# Mutating a minibinder against a cyanobacterial antibiotic biosynthesis monooxygenase

The starting design was a 67-residue minibinder that lay along a strand of its target, an antibiotic biosynthesis monooxygenase from Cyanophyceae. All structures and binding outcomes here were predicted by a computer model, not measured.

Target sequence: MSDSLLTIIARIKAQPGLEARMRQDLLSLLAPTRAESGCITFDLLQDTNDPTVFVLYENWKDQVTLDAHFQQPYVKQVLQAYEETLAEPIAILSLRKIESSRRSQTRE

Starting design: SDDDREYSVERDGVRTTFRRGRIRAIRLRVEGQEILFLFASIPESDYEAAVAEARRVAREFLAALAR

In silico complex, binder last:
């Protein structure tokens, strides 16, 4: 409709040597996040050249559902754990998908 | 409680969210893109350094996406 999906690209950099701990923390988000009714995509990726850098690629139905995600206790727990593992602040880019009117519903 | 309440201020195009005297988030625009930064735990007294770091990370992030 007029509100395209909300796409999130989050860059998360672990302190050198804490990549495995960060990976486990981020993996713990996958199942519960994917179970949220507003979550369409929630994928964890790692930079092929820098193992300390992870990326979350996300699609949400709208801003309201993304805001609800940030209020989940399990999300807040992982954010608190970042005090031990994070090298830089998490950078989050929010984007709107641009679609033609003929293909807005079809994605196979 | 009230001491758990987050609050935000906007100054010179930078929106900063605080909780219990610590910076939790900074939202700013770099190269036409609004980027939200979530900080682990940064004292309010480090505000200028936190904004500077957020700008540096934003530029690196956007440059990486453009490659």
């Amino acid at each position: 409709m007029s509100d395209s999906l909300l796409t999130i690209i989050a860059r998360i950099k672990a302190q050198p040597g804490l990549e495995a701990r960060m990976r486990q923390d981020l993996l713990s988000l996958l199942a519960p996040t994917r179970a949220e009714s507003g979550c369409i995509t929630f994928d964890l990726l790692q930079d092929t050249n820098d193992p300390t850098v992870f990326v979350l690629y996300e699609n949400w139905k709208d801003q309201v559902t993304l805001d609800a995600h940030f209020q989940q206790p399990y999300v807040k727990q992982v954010l608190q754990a970042y005090e031990e593992t994070l090298a830089e602040p998490i950078a989050i880019l929010s984007l709107r998908k641009i679609e033609s009117s003929r293909r807005s519903q079809t994605r196979e | 409680s009230d001491d758990d309440r987050e609050y935000s201020v906007e100054r010179d195009g930078v929106r900063t969210t605080f909780r219990r005297g610590r910076i939790r988030a900074i939202r700013l625009r770099v190269e036409g893109q609004e980027i939200l930064f979530l900080f682990a735990s940064i004292p309010e007294s480090d505000y200028e350094a936190a904004v500077a770091e957020a700008r540096r990370v934003a530029r690196e992030f956007l440059a990486a996406l453009a490659r």

The binder's fourth strand paired with the target through backbone hydrogen bonds, from Leu36 to target Ile92 and from Leu38 to target Ile90. The alternating binder residues Ile35, Phe37 and Phe39 together covered target Pro89 and Ala91, and the following loop met target Glu83.

The binder's helix ran alongside. Its Glu53 and Val57 touched target Pro89, while Arg56, Val57 and Glu60 gathered around target Glu88. Farther along, binder Phe61 rested against target Ile9, Arg11, Ala91 and Leu93.

Each round made a mutation in the reference, the best binder so far, and was judged against it.

## Round 1: Glu53Gln

Glu53Gln gave a better predicted binder and became the reference. Both side chains lay against target Pro89, so the contacts alone did not explain the gain. Glutamine keeps glutamate's size without its charge, which may have suited a spot near target Glu88.

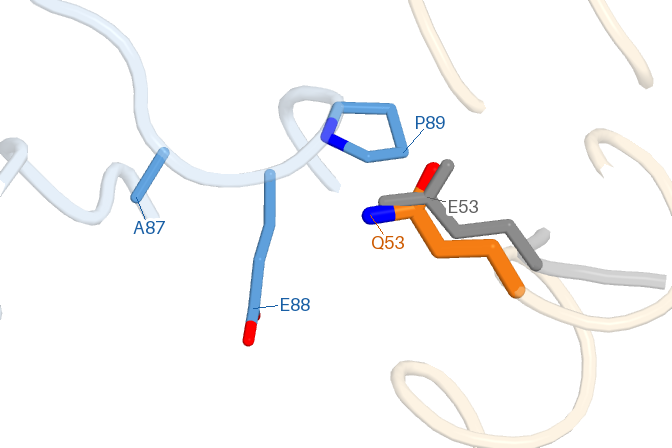
Glu53Gln, with the old side chain in gray, the new one in orange, and target Ala87, Glu88 and Pro89 in blue. Throughout, dashed lines are the polar contacts of just the one model drawn; the text follows the consensus of the predictions, so the two can differ.

## Round 2: Leu38Phe

With Leu38Phe, predicted binding was weaker. The residue kept its backbone hydrogen bond to target Ile90 and its contact with target Ile92, and the ring also reached target Phe70. An added contact need not help, and the rigid ring perhaps fitted less comfortably. Leucine stayed.

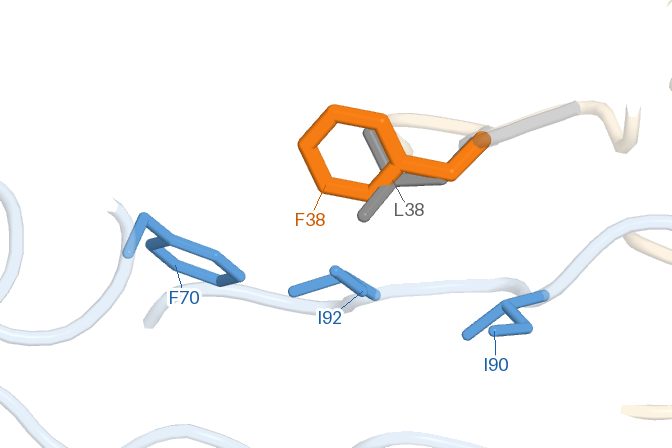
Leu38Phe beside target Phe70, Ile90 and Ile92.

## Round 3: Glu34Ser

Glu34Ser made a poorer predicted binder and was dropped. Glutamate at this strand position had only grazed target Ile92 and Leu93, and serine grazed Leu93 alone. Such faint contacts offered little explanation.

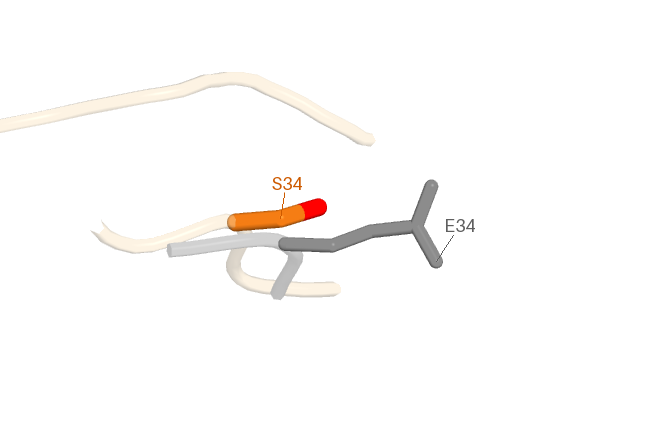
Glu34Ser, with no target residue near enough to be drawn.

## Round 4: Gln53Phe

Predicted binding was far weaker after Gln53Phe, so glutamine remained. It had rested on target Pro89, whereas the mutant could not be placed reliably on the target. A bulky ring may not have fitted this helix position, but there were no dependable contacts to inspect.

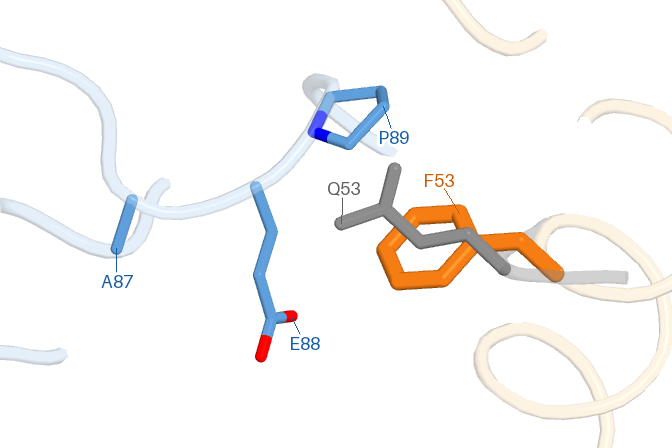
Gln53Phe with target Ala87, Glu88 and Pro89.

## Round 5: Ile35Val

Ile35Val produced a much poorer predicted binder and was discarded. The strand residue's contact moved from target Ala91 to Leu93, which binder Leu62 now touched too. Valine is only one carbon smaller, but that loss may have rearranged the packing between strand, helix and target.

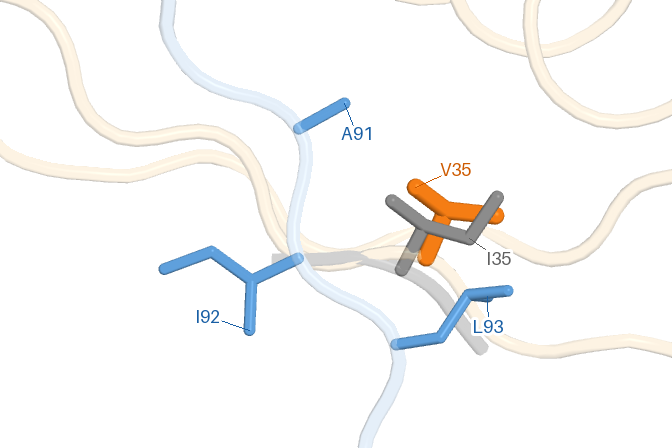
Ile35Val near target Ala91, Ile92 and Leu93.

## Round 6: Leu65Val

Leu65Val left predicted binding much weaker, and the reference stood. Near the end of the helix, leucine had brushed target Ile9 and Leu93; valine brushed only the latter. That small difference hardly explained the result. Valine branches close to the backbone and is less suited to helices, which may have contributed.

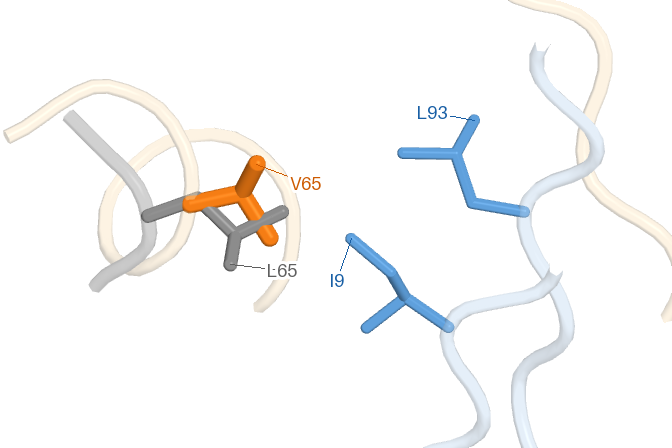
Leu65Val with target Ile9 and Leu93.

## Round 7: Phe61Tyr

The Phe61Tyr design was a far poorer predicted binder and was set aside. The ring still met target Ile9, Arg11, Ala91 and Leu93, and tyrosine added a hydrogen bond to the backbone of Ile9. Stripping water from its hydroxyl in this largely nonpolar patch may have cost more than the bond returned.

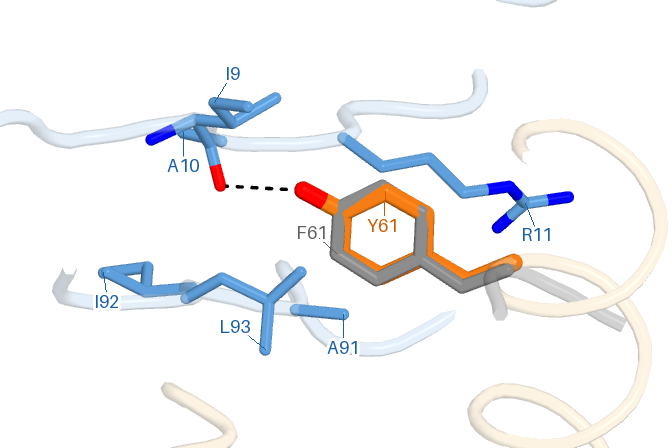
Phe61Tyr among target Ile9, Arg11, Ala91 and Leu93.

## Round 8: Ile35Asn

Ile35Asn made predicted binding far weaker and was not kept. Isoleucine had covered target Ala91, but asparagine yielded no trustworthy arrangement of the complex. Taken with the valine result, this suggested that both bulk and nonpolar character mattered here.

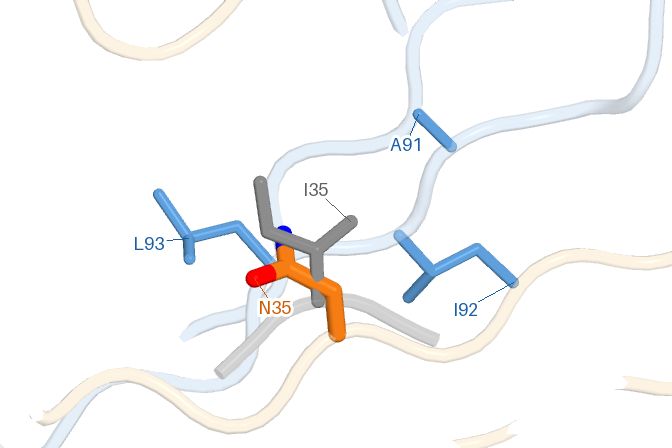
Ile35Asn alongside target Ala91, Ile92 and Leu93.

## Round 9: Leu36Tyr

A poorer predicted binder came from Leu36Tyr, so leucine was retained. The backbone hydrogen bond with target Ile92 survived, but the side-chain packing against it was lost. Leucine apparently reinforced the strand pairing in a way the larger ring could not.

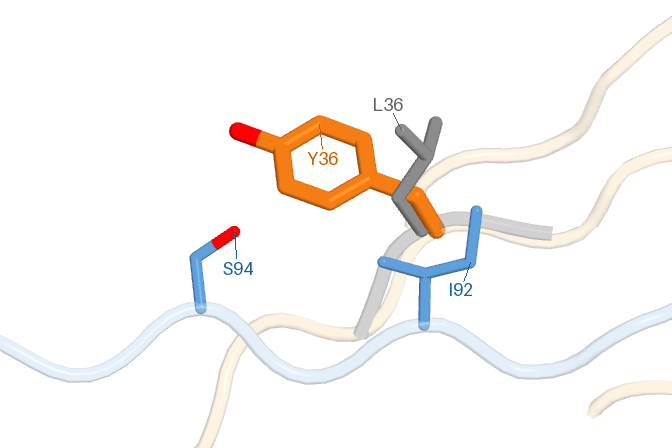
Leu36Tyr with target Ile92 and Ser94.

## Round 10: Gln33Glu

Predicted binding was essentially unchanged by Gln33Glu, and the reference kept glutamine. Either side chain leaned on target Leu93, suggesting that this part of the strand tolerated a negative charge when shape was preserved.

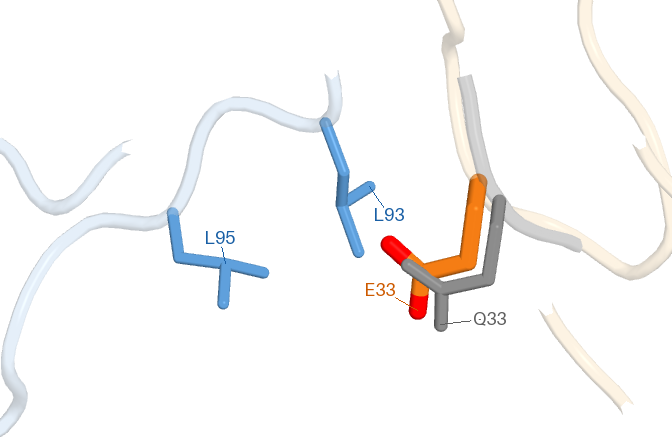
Gln33Glu near target Leu93 and Leu95.

## Round 11: Leu36Val

Leu36Val led to weaker predicted binding and was dropped. Like tyrosine, valine held the backbone hydrogen bond to target Ile92 while losing the packing against it. With a larger and a smaller residue both falling short, leucine's particular reach and shape seemed to matter.

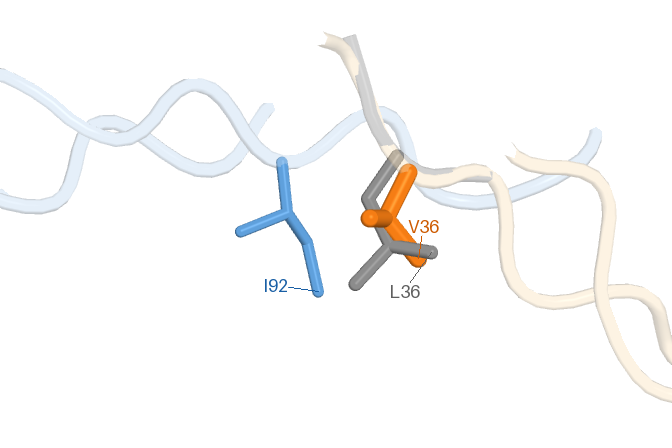
Leu36Val beside target Ile92.

## Round 12: Phe39Ile

With Phe39Ile, the design became a much poorer predicted binder, and phenylalanine stayed. Its ring, at the end of the strand, had lain against target Pro89; the mutant had no reliable placement. Aromatic faces often stack well on proline, so losing that interaction was a plausible cause.

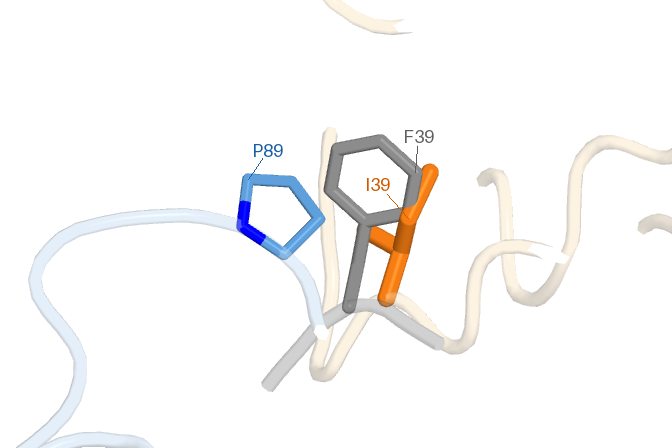
Phe39Ile with target Pro89.

## Round 13: Val57Asn

Predicted binding became far weaker with Val57Asn, which was rejected. Valine had pressed against target Glu88, whereas asparagine only skimmed target Pro89. Elsewhere, binder Ile35, Gln53 and Phe61 lost their respective contacts with target Ala91, Pro89 and Ile9. A polar group in this helix position may have unsettled the wider interface.

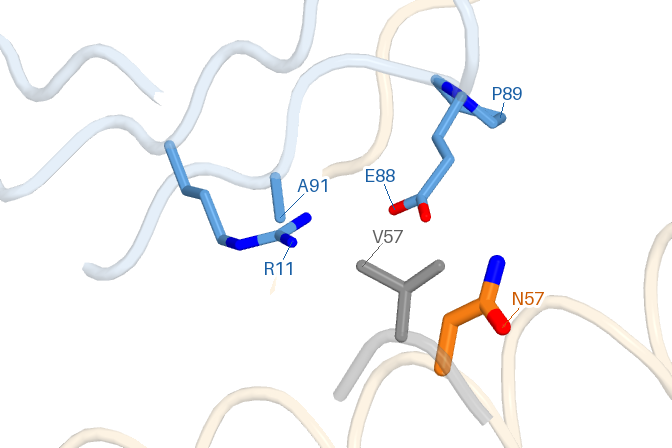
Val57Asn among target Arg11, Glu88, Pro89 and Ala91.

## Round 14: Phe39Leu

Phe39Leu yielded a far poorer predicted binder and was not carried forward. Without the ring that had covered target Pro89, the complex again could not be modelled with confidence. Leucine and isoleucine are both hydrophobic, so that property alone seemed insufficient here.

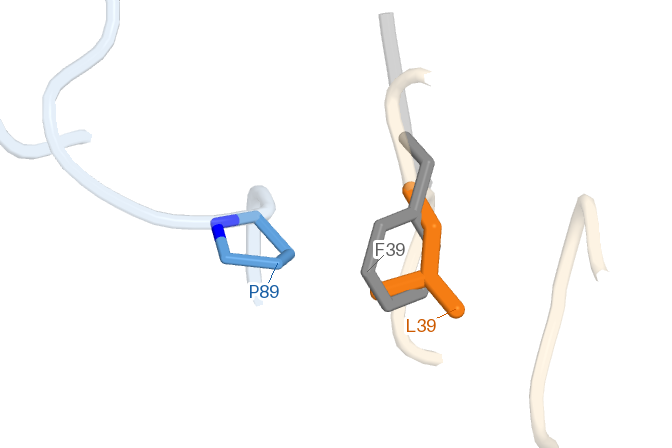
Phe39Leu with target Pro89.

## Round 15: Gln53Arg

After Gln53Arg, predicted binding was much weaker, and glutamine held its place. Arginine kept the contact with target Pro89, added one with target Glu88 and hydrogen-bonded to the backbone of target Ala87. These contacts did not explain the loss, although the four residues seen at this position suggested a preference for modest size and no charge.

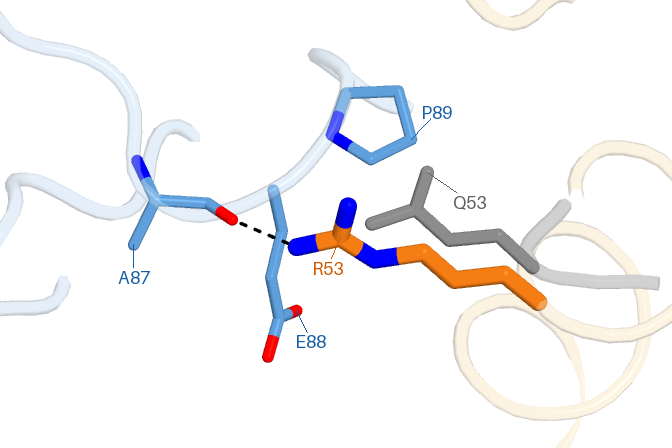
Gln53Arg beside target Ala87, Glu88 and Pro89.

## Round 16: Arg56Lys

The Arg56Lys mutant was a poorer predicted binder and was discarded. Arginine had formed a salt bridge from the helix to target Glu88, while lysine made no lasting target contact. Both are positive, so arginine's longer reach and broader charged group probably made the difference.

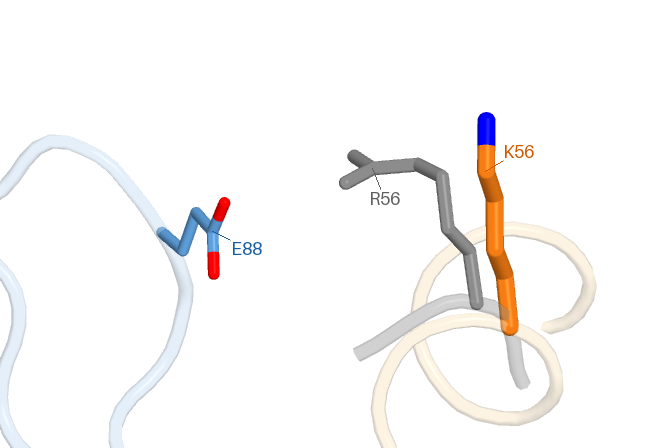
Arg56Lys with target Glu88.

## Round 17: Phe37Leu

Phe37Leu made predicted binding stronger and joined Glu53Gln in the reference. Leucine kept this strand position's contact with target Ala91 but gave up target Pro89. Binder Val57 now reached that proline, binder Phe61 gained target Ile92, and binder Ile35 moved from target Ala91 to Leu93. The smaller side chain may have let its neighbours settle more closely onto the target.

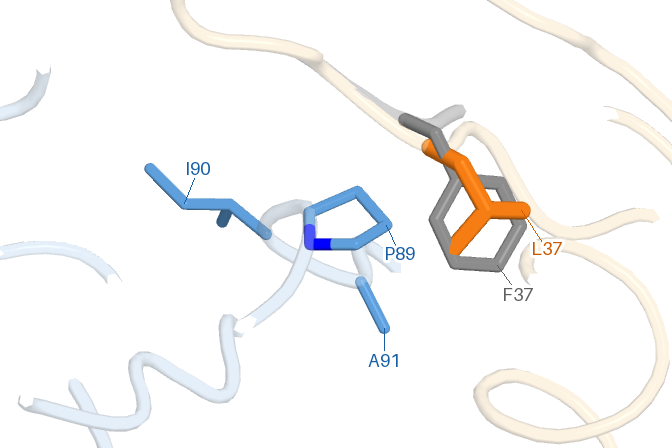
Phe37Leu alongside target Pro89, Ile90 and Ala91.

## Round 18: Val57Leu

Predicted binding was weaker with Val57Leu, so valine remained. Both residues touched target Glu88 and Pro89, and in the mutant binder Glu60 no longer sat near the like charge of target Glu88. That separation would ordinarily help, so the contacts left the result unexplained. The extra bulk perhaps nudged the helix outward.

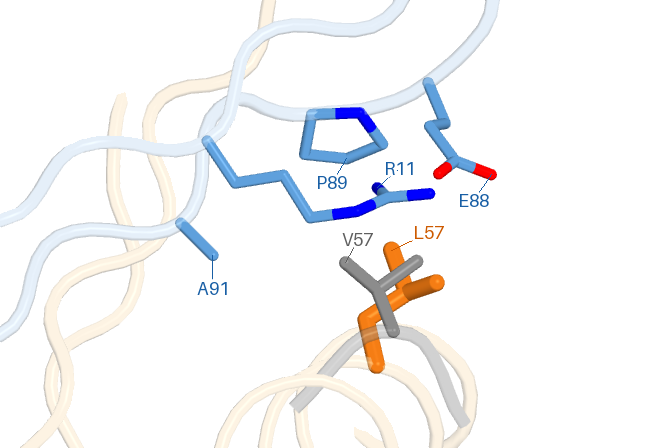
Val57Leu among target Arg11, Glu88, Pro89 and Ala91.

## The resulting design

The best design carried Glu53Gln and Phe37Leu and was a far better predicted binder than the starting design, with a confidently modelled interface.

Final design: SDDDREYSVERDGVRTTFRRGRIRAIRLRVEGQEILLLFASIPESDYEAAVAQARRVAREFLAALAR

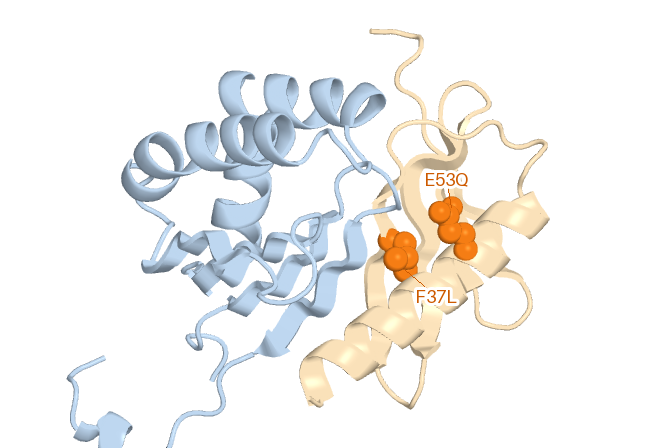
The whole final complex, with the target in pale blue, the binder in pale orange, and the Phe37Leu and Glu53Gln side chains as orange spheres.

## What this target wanted from a binder

The predictions favored a binder strand paired with target Ile90 and Ile92 through Leu38 and Leu36. On that strand's other face, they favored Ile35 against target Leu93, leucine over phenylalanine at position 37 against target Ala91, and the aromatic Phe39 on target Pro89.

In the binder's helix, they favored neutral Gln53 and compact, nonpolar Val57 beside target Pro89, Arg56 for the salt bridge to target Glu88, and Phe61 on the patch around target Ile9 and Leu93. Binder Glu34 and Leu65 were worth keeping despite their faint contacts.

The predictions argued against polar replacements at binder positions 35, 57 and 61, smaller side chains at 35, 36, 39 and 65, and larger ones at 36, 38, 53 and 57. Fit appeared to matter more than extra hydrogen bonds, since both mutations that added one to the target's backbone made predicted binding far weaker.